Sequence changes in an antibody Fv designed against dual specificity protein phosphatase 1

The target is dual specificity protein phosphatase 1 from Mesangiospermae, possibly a single domain of it: MEMDRDLTVRLSALWNVICLKKSFKEDRIPCQIEEGLFLGSVGAAHNKDQLKKLNITHILTIACSLPPADPNDFVCKVVCVLDTREADIKQHFDDCFNFIDEGRRSGGVLVHCFAGISRSVTITVAYLMKKLGMNLTQALEHVKSRRPQAAPNIGFMVQLKDFETALQASRVDEMQLSNV

The starting Fv, numbered sequentially along each chain, is: VH: QVQLLESGGKLVKPGGSLRLSCAASGFTFSKYEMIWIRQAPGKGLEWISYINGSGSTTIYADSLMGRFTISRDNAKNSLYLQMNSLRTEDTAVYYCARLPYYSSSSDYDEDSEMHWGQGTLVTVSS VL: DIVMTQSPLSLPVTPGEPASISCRSSQSFLHGDGEIEFEWYLQKPGQSPQLLIYLVSNRASGVPDRFSGSGSGTDFTLKISRVEAEDAGVYYCMQDQVFPITFGGGTKVEIK

Structure prediction before any mutation:
């Protein structure tokens, strides 16, 4: 058990280095989701020339093990969330939405995680649901049309479904209050 | 000891309905997410539905398109699958399964691993 | 949907010899600070599937040391260092990282 686990940890660390190098080489261009809203991997977050070309001024990092990408040149925010089924990403939605809105008013925002597949996608989908009124299916299909590898983990999908239900309940309450 | 026991599988005509049950014991049922999986005779495994611990959130495979409903009764430690508009291709062994719960808490070997029931056979035939 | 492709489909093995089963996913499980929700199961004739390996490489409770799992990205491997008669059955890989939850097509291990 101990020797097998040690070998597995070393192989996983090597794979992460290989994936990081591949991201910097092959996944370096932010995917535009909406005007001033971009999604990508750590490779996109470190592509300063592309970020400036796209008028991106803000970088939102959804990861525990990644430092701010370039805090001297960009307004950076790091939100620590693991890409695990048990991680509570929903608690961070409001803070992330505020930062995304700030970045879009300033020029543009990149929302990214390590791979640009799960955590950053979840935040972006939630944002589209809250701010553009999309349901979960519409928001996810919209993101996948721009970044086909988008795939939130099971736990994040459940949290997005819960968020959809909460948003629907809030809209009913607002309608009832406005009629009184 | 974790135990999951499915029941309710039987022969049903096409277009019919059937409710499967899964009795759970040996763990805190309401803590765990649950799924249904089926295996057609001589075929592989197919996930069909998911329900969270409280029962508030359900997710289904697209191929089922509203014909099946997953539910749970945490007071009775029971999971259910209501199957409507049954077709011959729904013939399968149906398994309930407990999804794992990986705590971020340090340092213990709780049995939080995935467990399967023994399955119950549903046959849809004229 | 993440398609899980197993190879070989059938694996006849002499007792005492090693065996290796491959599972390839259609999409990469890239991680810096998460877990890969990837499992191996053995289904013996007439039984439900039984967990062997969870989170790519961790042996489930009661699983002998001769079983090991490894992999990352799209390529995952189950190894049996010395096959025993009780290891016969159909082996499945599974991912429960994203919906829909998907399984490999199975690898039938037969004892020669």
């Amino acid at each position: 058990m101990e020797m097998d686990r040690d070998l597995t940890v070393r192989l996983s660390a090597l794979w992460n280095v290989i994936c990081l190098k591949k991201s910097f080489k092959e996944d370096r261009i932010p995917c535009q989701i909406e005007e001033g809203l971009f999604l990508g991997s750590v490779g996109a977050a470190h592509n300063k020339d592309q970020l400036k070309k796209l008028n991106i001024t803000h970088i939102l990092t959804i990861a525990c093990s990644l430092p701010p990408a370039d805090p001297n040149d960009f307004v950076c925010k790091v939100v620590c969330v693991l890409d695990t089924r048990e991680a509570d990403i929903k608690q961070h939605f409001d803070d992330c939405f505020n930062f995304i809105d700030e970045g879009r008013r300033s020029g543009g925002v990149l929302v990214h995680c390590f791979a640009g597949i799960s955590r950053s996608v979840t935040i972006t989908v939630a944002y589209l649901m809250k701010k553009l009124g999309m349901n979960l299916t519409q928001a996810l299909e919209h993101v996948k049309s721009r970044r086909p590898q988008a795939a939130p983990n099971i736990g994040f999908m459940v949290q997005l479904k819960d968020f959809e239900t909460a948003l629907q309940a809030s809209r009913v309450d607002e309608m009832q209050l406005s009629n009184v | 000891q974790v135990q999951l026991l499915e029941s309710g599988g039987k022969l049903v005509k096409p277009g019919g309905s059937l409710r499967l049950s899964c009795a759970a014991s040996g763990f805190t049922f309401s803590k765990y997410e649950m799924i249904w999986i089926r295996q057609a005779p001589g075929k592989g495994l197919e996930w069909i539905s998911y329900i969270n611990g409280s029962g508030s959130t359900t997710i289904y495979a697209d191929s089922l398109m509203g014909r099946f409903t997953i539910s749970r009764d945490n007071a009775k430690n029971s999971l259910y699958l209501q199957m409507n508009s049954l077709r011959t291709e729904d013939t399968a062994v149906y398994y309930c399964a407990r999804l794992p719960y990986y705590s971020s808490s340090s340092d213990y070997d709780e049995d939080s691993e995935m467990h399967w029931g023994q399955g119950t056979l549903v046959t849809v035939s004229s | 949907d993440i398609v899980m492709t197993q190879s070989p489909l059938s694996l006849p093995v002499t007792p005492g010899e090693p065996a290796s089963i491959s599972c390839r996913s259609s999409q990469s499980f890239l991680h810096g600070d998460g877990e890969i929700e990837f499992e191996w199961y053995l289904q013996k004739p007439g039984q439900s599937p039984q967990l062997l390996i969870y989170l790519v490489s961790n042996r489930a409770s009661g699983v002998p040391d001769r079983f090991s799992g490894s992999g990352s990205g799209t390529d995952f491997t189950l190894k049996i260092s010395r096959v025993e008669a009780e290891d016969a059955g159909v082996y499945y890989c599974m991912q429960d990282q994203v919906f829909p939850i998907t399984f490999g097509g199975g690898t039938k291990v037969e004892i020669k």

All structures and effects of mutations described here are computed predictions rather than measurements.

1. Isoleucine in place of heavy-chain Pro100, glycine in place of heavy-chain Tyr101 and threonine in place of light-chain Asp33 are together predicted to hurt binding relative to the starting design, the first baseline. In CDR-L1, Asp33 forms a salt bridge with the target's Arg119 and hydrogen bonds to the backbone of Cys64 and Ser65; threonine merely rests against Leu82. In CDR-H3, Ile100 keeps a backbone hydrogen bond to the target's Arg85 but loses proline's packing, while position 101 stays peripheral. The lost aspartate is a plausible, though not isolated, cause.

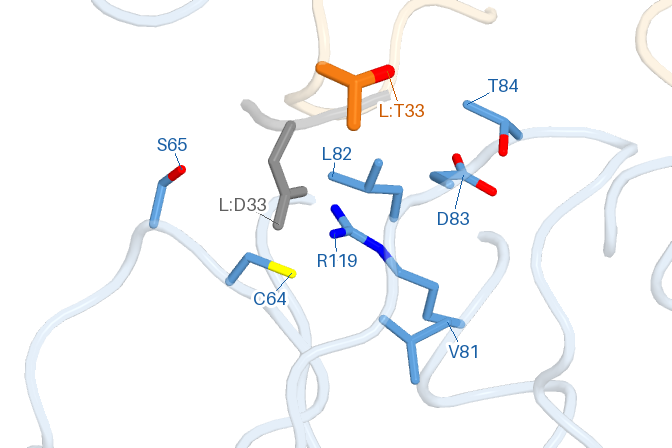
Threonine in place of light-chain Asp33 near the target's Cys64, Ser65 and Arg119, with the old side chain gray, the new one orange and target residues blue. Here and below, any dashes link polar atoms that lie close in one sampled model; only those that persist from model to model count as bonds in the text.

2. Carrying asparagine in place of light-chain Asp33, the binder is predicted to be greatly impaired in binding. Asparagine is similar in size but neutral, and only grazes the target's Leu82, Asp83 and Thr84. The salt bridge and hydrogen bonds vanish, suggesting that this site needs a carboxylate.

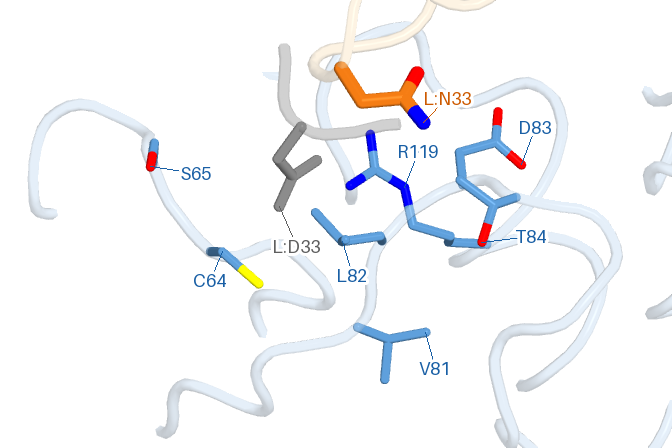
Asparagine in place of light-chain Asp33, with the target's Cys64, Ser65, Leu82 and Arg119.

3. Tyrosine in place of light-chain Phe99 produces much looser predicted binding. This CDR-L3 phenylalanine lies against the target's Ile154 and Met157. The variant cannot be placed reliably, so one can only infer that the added hydroxyl suits this nonpolar patch poorly.

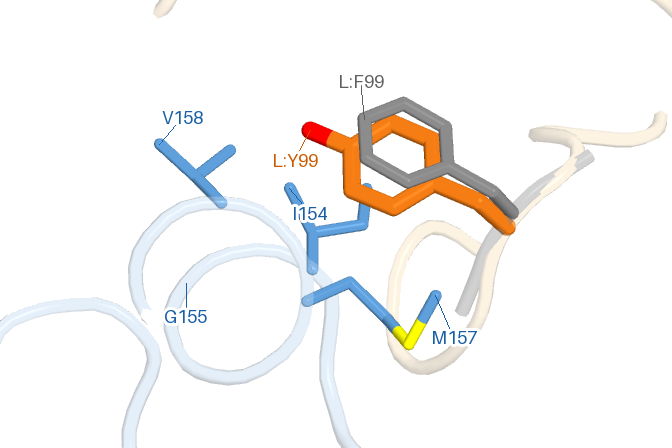
Tyrosine in place of light-chain Phe99, laid onto the earlier pose beside the target's Ile154 and Met157.

4. Glycine in place of light-chain Ser57 is predicted to be roughly neutral for binding. The CDR-L2 serine only brushes the target's Thr8, and losing so marginal a contact appears to cost little. The baseline keeps serine.

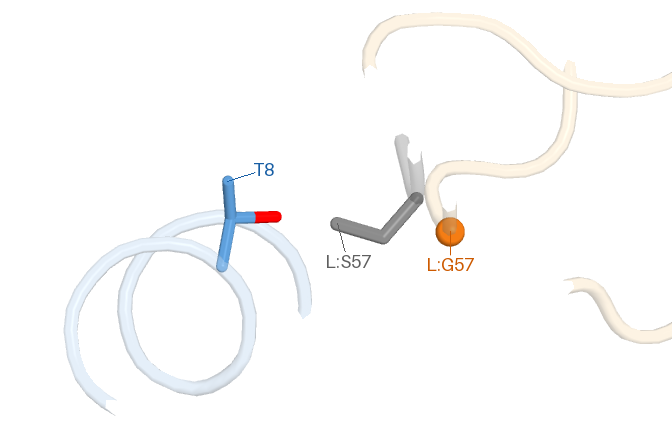
Glycine in place of light-chain Ser57, near the target's Thr8.

5. With aspartate in place of heavy-chain Tyr102, glutamine in place of light-chain His31 and isoleucine in place of light-chain Val98, predicted binding is severely impaired. The original residues contact the target's Glu86, Asp83 and Ala151, respectively. An aspartate might be repelled by Glu86, but the model finds no dependable arrangement of the complex, and the three effects cannot be separated.

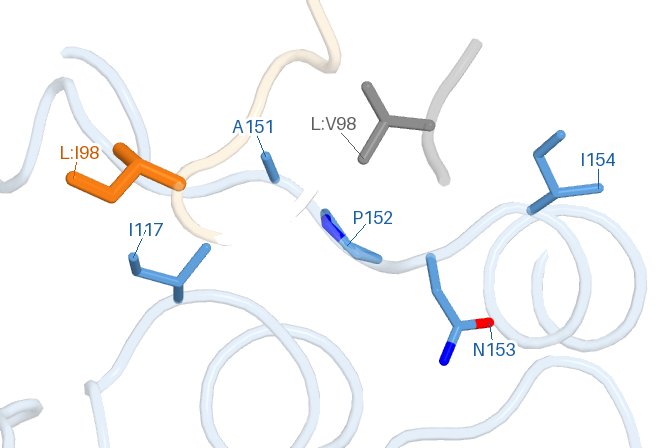
Isoleucine in place of light-chain Val98, laid onto the earlier pose near the target's Ala151 and Ile154.

6. Proline in place of heavy-chain Tyr102 produces tighter predicted binding and enters the baseline. Tyrosine makes a backbone hydrogen bond to the target's Glu86, whereas proline packs against that residue. Light-chain Phe99 also gains contact with the target's Val158, although light-chain Glu35 approaches the similarly charged Glu86. Proline may help by stiffening CDR-H3 in a suitable shape.

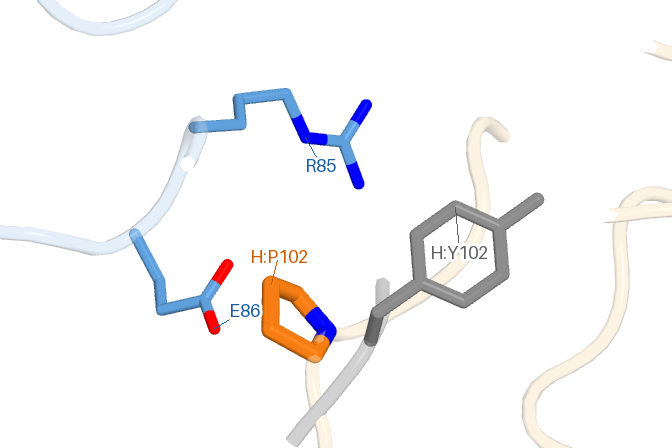
Proline in place of heavy-chain Tyr102, with the target's Arg85 and Glu86.

7. In the light chain, phenylalanine in place of Leu30, asparagine in place of Asp33 and histidine in place of Asp96 are predicted to hurt binding. Position 30 exchanges contact with the target's Ile117 for Asp83, Phe114, Ala115 and Arg119, while position 96 remains marginal. Asn33 again loses the salt bridge and hydrogen bonds, and the broader aromatic packing apparently fails to compensate.

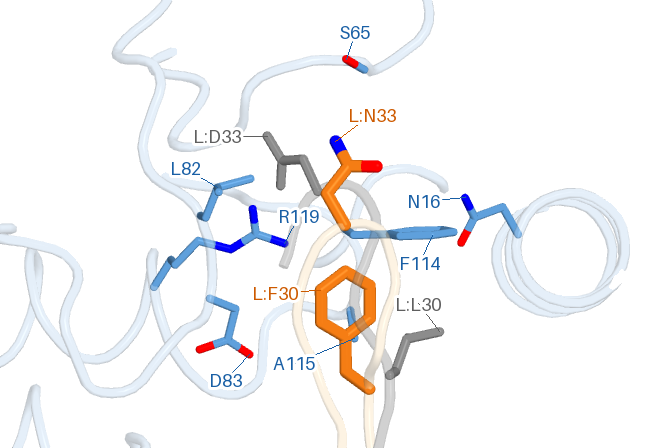
Asparagine in place of light-chain Asp33 and phenylalanine in place of light-chain Leu30, with the target's Leu82, Phe114 and Arg119.

8. Carrying arginine in place of heavy-chain Pro100, the binder is improved in predicted binding and becomes the baseline. The backbone hydrogen bond to the target's Arg85 persists, now with two positive charges close together. Elsewhere, light-chain Glu37 gains a salt bridge to Arg85, and light-chain Gln27 a hydrogen bond to the backbone of the target's Gln149. The benefit may therefore be indirect, with nearby acidic residues offsetting the repulsion.

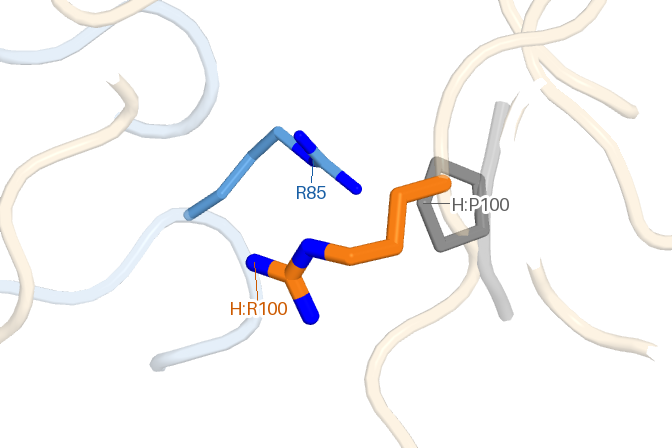
Arginine in place of heavy-chain Pro100, beside the target's Arg85.

9. Glutamine in place of Asp33, aspartate in place of Gln97 and tryptophan in place of Val98, all in the light chain, produce far looser predicted binding. No trustworthy structure emerges. Removing the charge that pairs with the target's Arg119 is a likely contributor. Tryptophan might also crowd the target's Ala151, next to the backbone hydrogen bond between Gln97 and the target's Ile154.

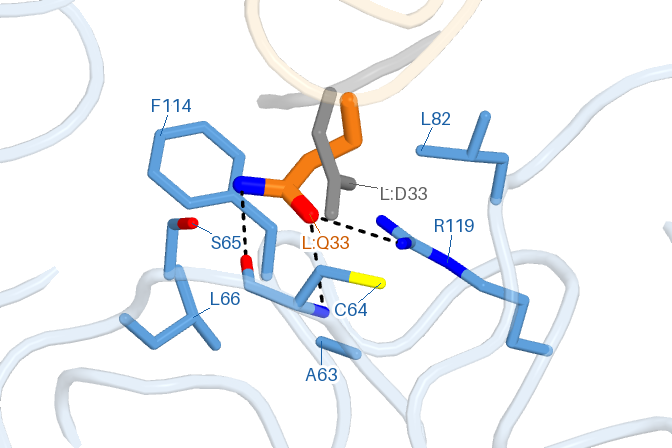
Glutamine in place of light-chain Asp33, with the target's Cys64, Ser65 and Arg119.

10. Serine in place of light-chain Asp96 is about neutral for predicted binding and is not retained. In the current baseline, this CDR-L3 aspartate forms a salt bridge with the target's Arg85; serine only skims Ile154. The bridge seems dispensable, perhaps because heavy-chain Glu33 and light-chain Glu37 already pair with that arginine.

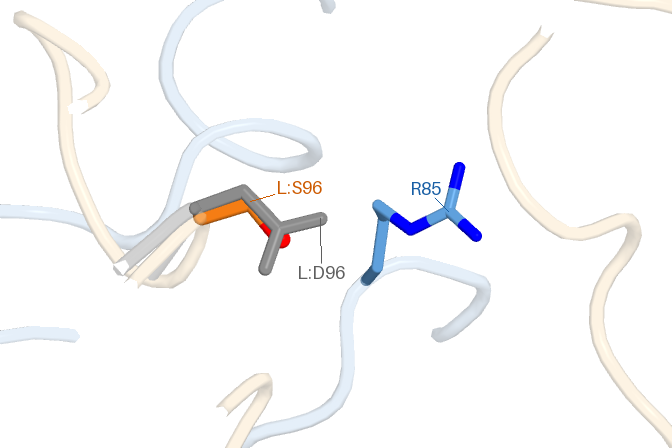
Serine in place of light-chain Asp96, near the target's Arg85.

11. With alanine in place of heavy-chain Glu33, aspartate in place of heavy-chain Tyr101 and isoleucine in place of light-chain Phe99, the binder is impaired in predicted binding. Alanine removes the CDR-H1 salt bridge to the target's Arg85, and Asp101 makes no lasting contact. The smaller Ile99 reaches the target's Ile154 but no longer Met157. Either the lost bridge or the reduced packing could be responsible, despite new contacts elsewhere.

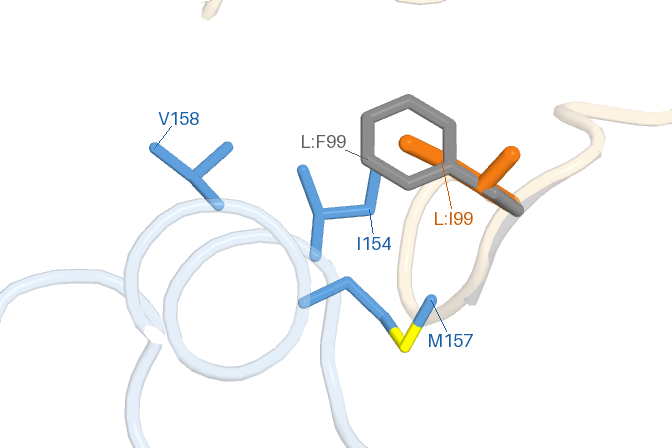
Isoleucine in place of light-chain Phe99, with the target's Ile154, Met157 and Val158.

12. Serine in place of heavy-chain Thr58, leucine in place of light-chain Phe29 and serine in place of light-chain Asp96 produce tighter predicted binding, and all three join the baseline. The mutated sites do not explain the gain: position 58 still grazes the target's Lys161, position 29 makes no stable contact, and position 96 loses its salt bridge. However, light-chain Leu30 gains packing against the target's Ile18 and Cys19, and light-chain His31 a hydrogen bond to the target's Asp83. CDR-L1 may have settled more favorably, although no single mutation can be credited.

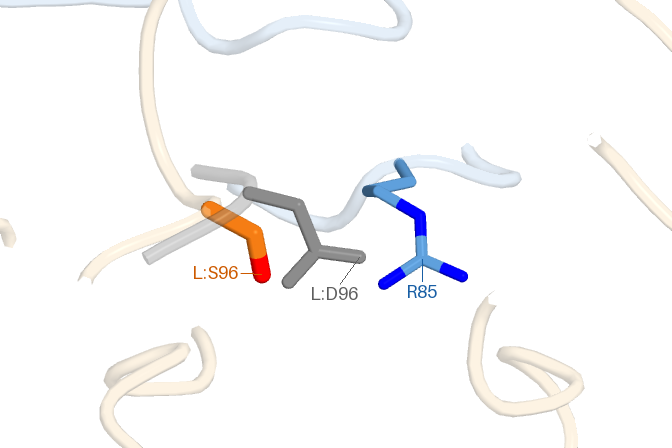
Serine in place of light-chain Asp96, with the target's Arg85.

13. Arginine in place of heavy-chain Ser103, histidine in place of light-chain Asp33 and methionine in place of light-chain Gln97 are expected to hurt binding. Position 103 stays clear of the target, and Met97 preserves the backbone hydrogen bond to its Ile154. Histidine reduces the extensive network of Asp33 to a hydrogen bond with the target's Asn16, making it the likeliest cause.

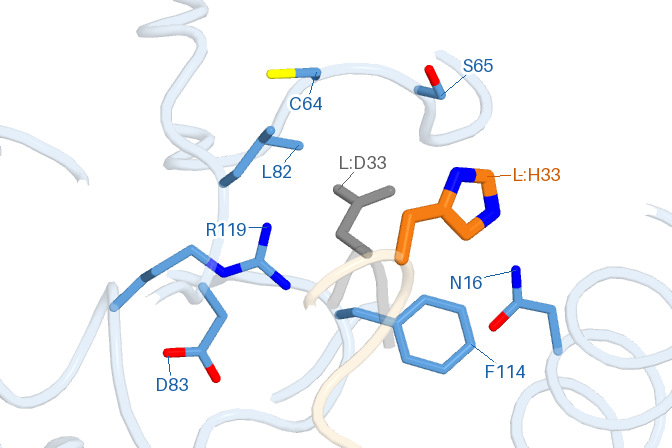
Histidine in place of light-chain Asp33, with the target's Asn16, Cys64, Ser65 and Arg119.

14. Carrying tyrosine in place of Leu30, alanine in place of Ser96 and aspartate in place of Val98 in its light chain, the binder is greatly impaired in predicted binding. Tyr30 keeps contact with the target's Trp15 and hydrogen-bonds to Asn16, but leaves Ile18 and Cys19. Asp98 sets a charge against the target's nonpolar Ala151, while position 96 changes little. Both polar replacements could be costly where hydrocarbon previously sat.

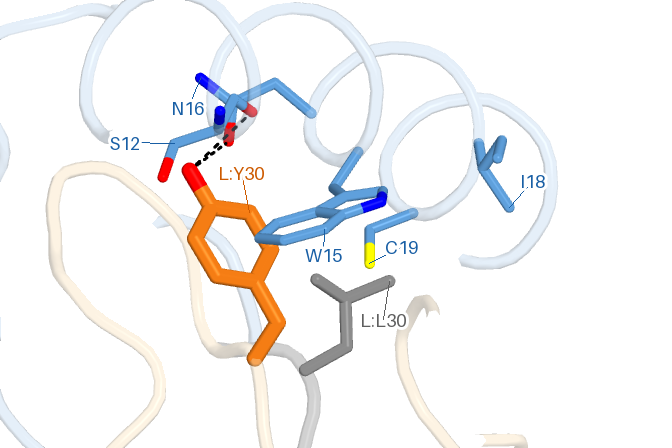
Tyrosine in place of light-chain Leu30, with the target's Trp15, Asn16, Ile18 and Cys19.

15. Threonine in place of heavy-chain Tyr50 produces much looser predicted binding. The CDR-H2 ring rests on the target's Val158, which threonine appears too short to reach. The salt bridge from heavy-chain Glu33 to the target's Arg85 and some light-chain contacts also disappear, suggesting that the ring supports the wider interface.

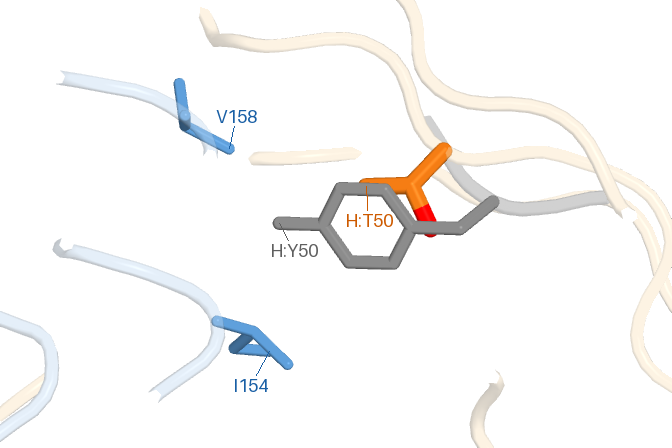
Threonine in place of heavy-chain Tyr50, with the target's Ile154 and Val158.

16. Glutamine in place of light-chain His31 is predicted to hurt binding. It gains a hydrogen bond to the target's Ser118 but loses the one to Asp83, along with packing against Ile117. Neighboring light-chain Gly32 and Asp33 lose backbone hydrogen bonds to the target's Arg119 and Asn16, respectively. The rigid imidazole probably positions the loop better than a flexible amide.

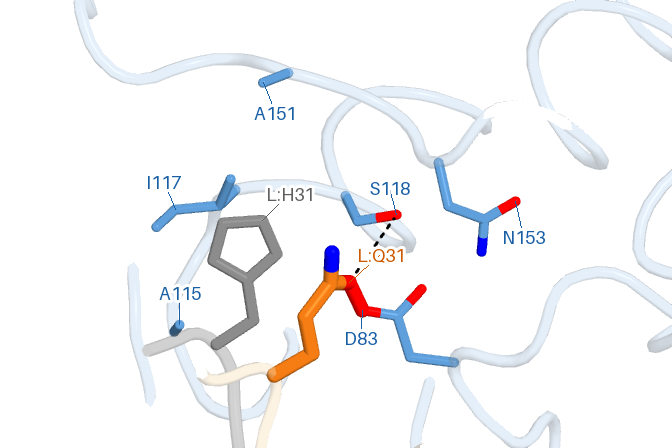
Glutamine in place of light-chain His31, with the target's Asp83, Ile117 and Ser118.

17. With valine in place of heavy-chain Arg100, predicted binding is severely impaired. The backbone hydrogen bond to the target's Arg85 survives and the like-charge pairing disappears, so local contacts do not explain the result. Light-chain Gly32 and Asp33 lose some target contacts, consistent with an indirect role for arginine in aligning the Fv.

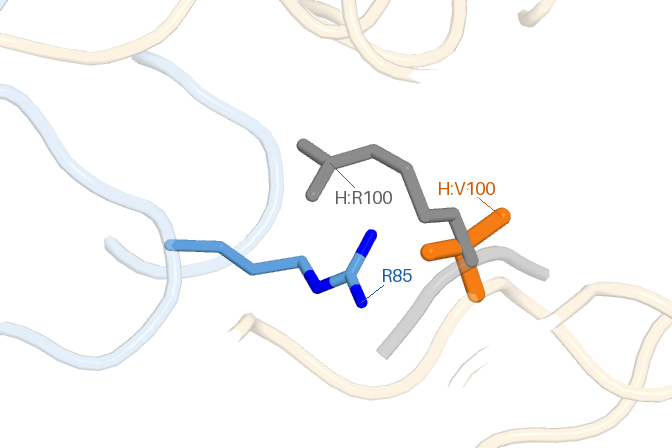
Valine in place of heavy-chain Arg100, beside the target's Arg85.

The best design overall is design 12, with a confidently modelled interface and far stronger predicted binding than the start. It carries heavy-chain Ser58, Arg100 and Pro102 and light-chain Leu29 and Ser96: VH: QVQLLESGGKLVKPGGSLRLSCAASGFTFSKYEMIWIRQAPGKGLEWISYINGSGSTSIYADSLMGRFTISRDNAKNSLYLQMNSLRTEDTAVYYCARLRYPSSSSDYDEDSEMHWGQGTLVTVSS VL: DIVMTQSPLSLPVTPGEPASISCRSSQSLLHGDGEIEFEWYLQKPGQSPQLLIYLVSNRASGVPDRFSGSGSGTDFTLKISRVEAEDAGVYYCMQSQVFPITFGGGTKVEIK

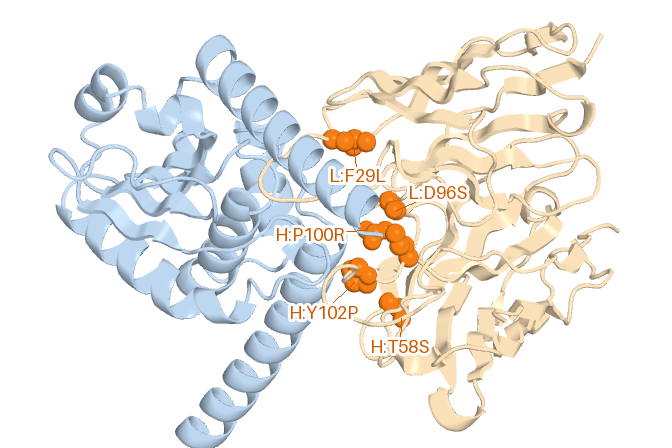
The final complex, with the target pale blue, the binder pale orange and side chains that differ from the start as orange spheres.

The predictions favor a binder anchored by light-chain Asp33, whose carboxylate pairs with the target's Arg119 and accepts hydrogen bonds from Cys64 and Ser65. Beside it, they favor His31 against the target's Asp83 and, less certainly, nonpolar Leu30 against Trp15, Ile18 and Cys19. The target's hydrophobic patch of Ile154, Met157 and Val158 is best served by aromatic rings, light-chain Phe99 and heavy-chain Tyr50, with light-chain Val98 on nearby Ala151. Around the target's Arg85 and Glu86, the preferred arrangement has heavy-chain Arg100 and Pro102, with heavy-chain Glu33 and light-chain Glu37 supplying negative charge. Light-chain positions 57 and 96 tolerate the smaller residues tested alone there. The predictions argue against removing the charge at light-chain 33, adding a hydroxyl at light-chain 99, placing glutamine at light-chain 31, shortening heavy-chain Tyr50, or trading heavy-chain Arg100 for valine.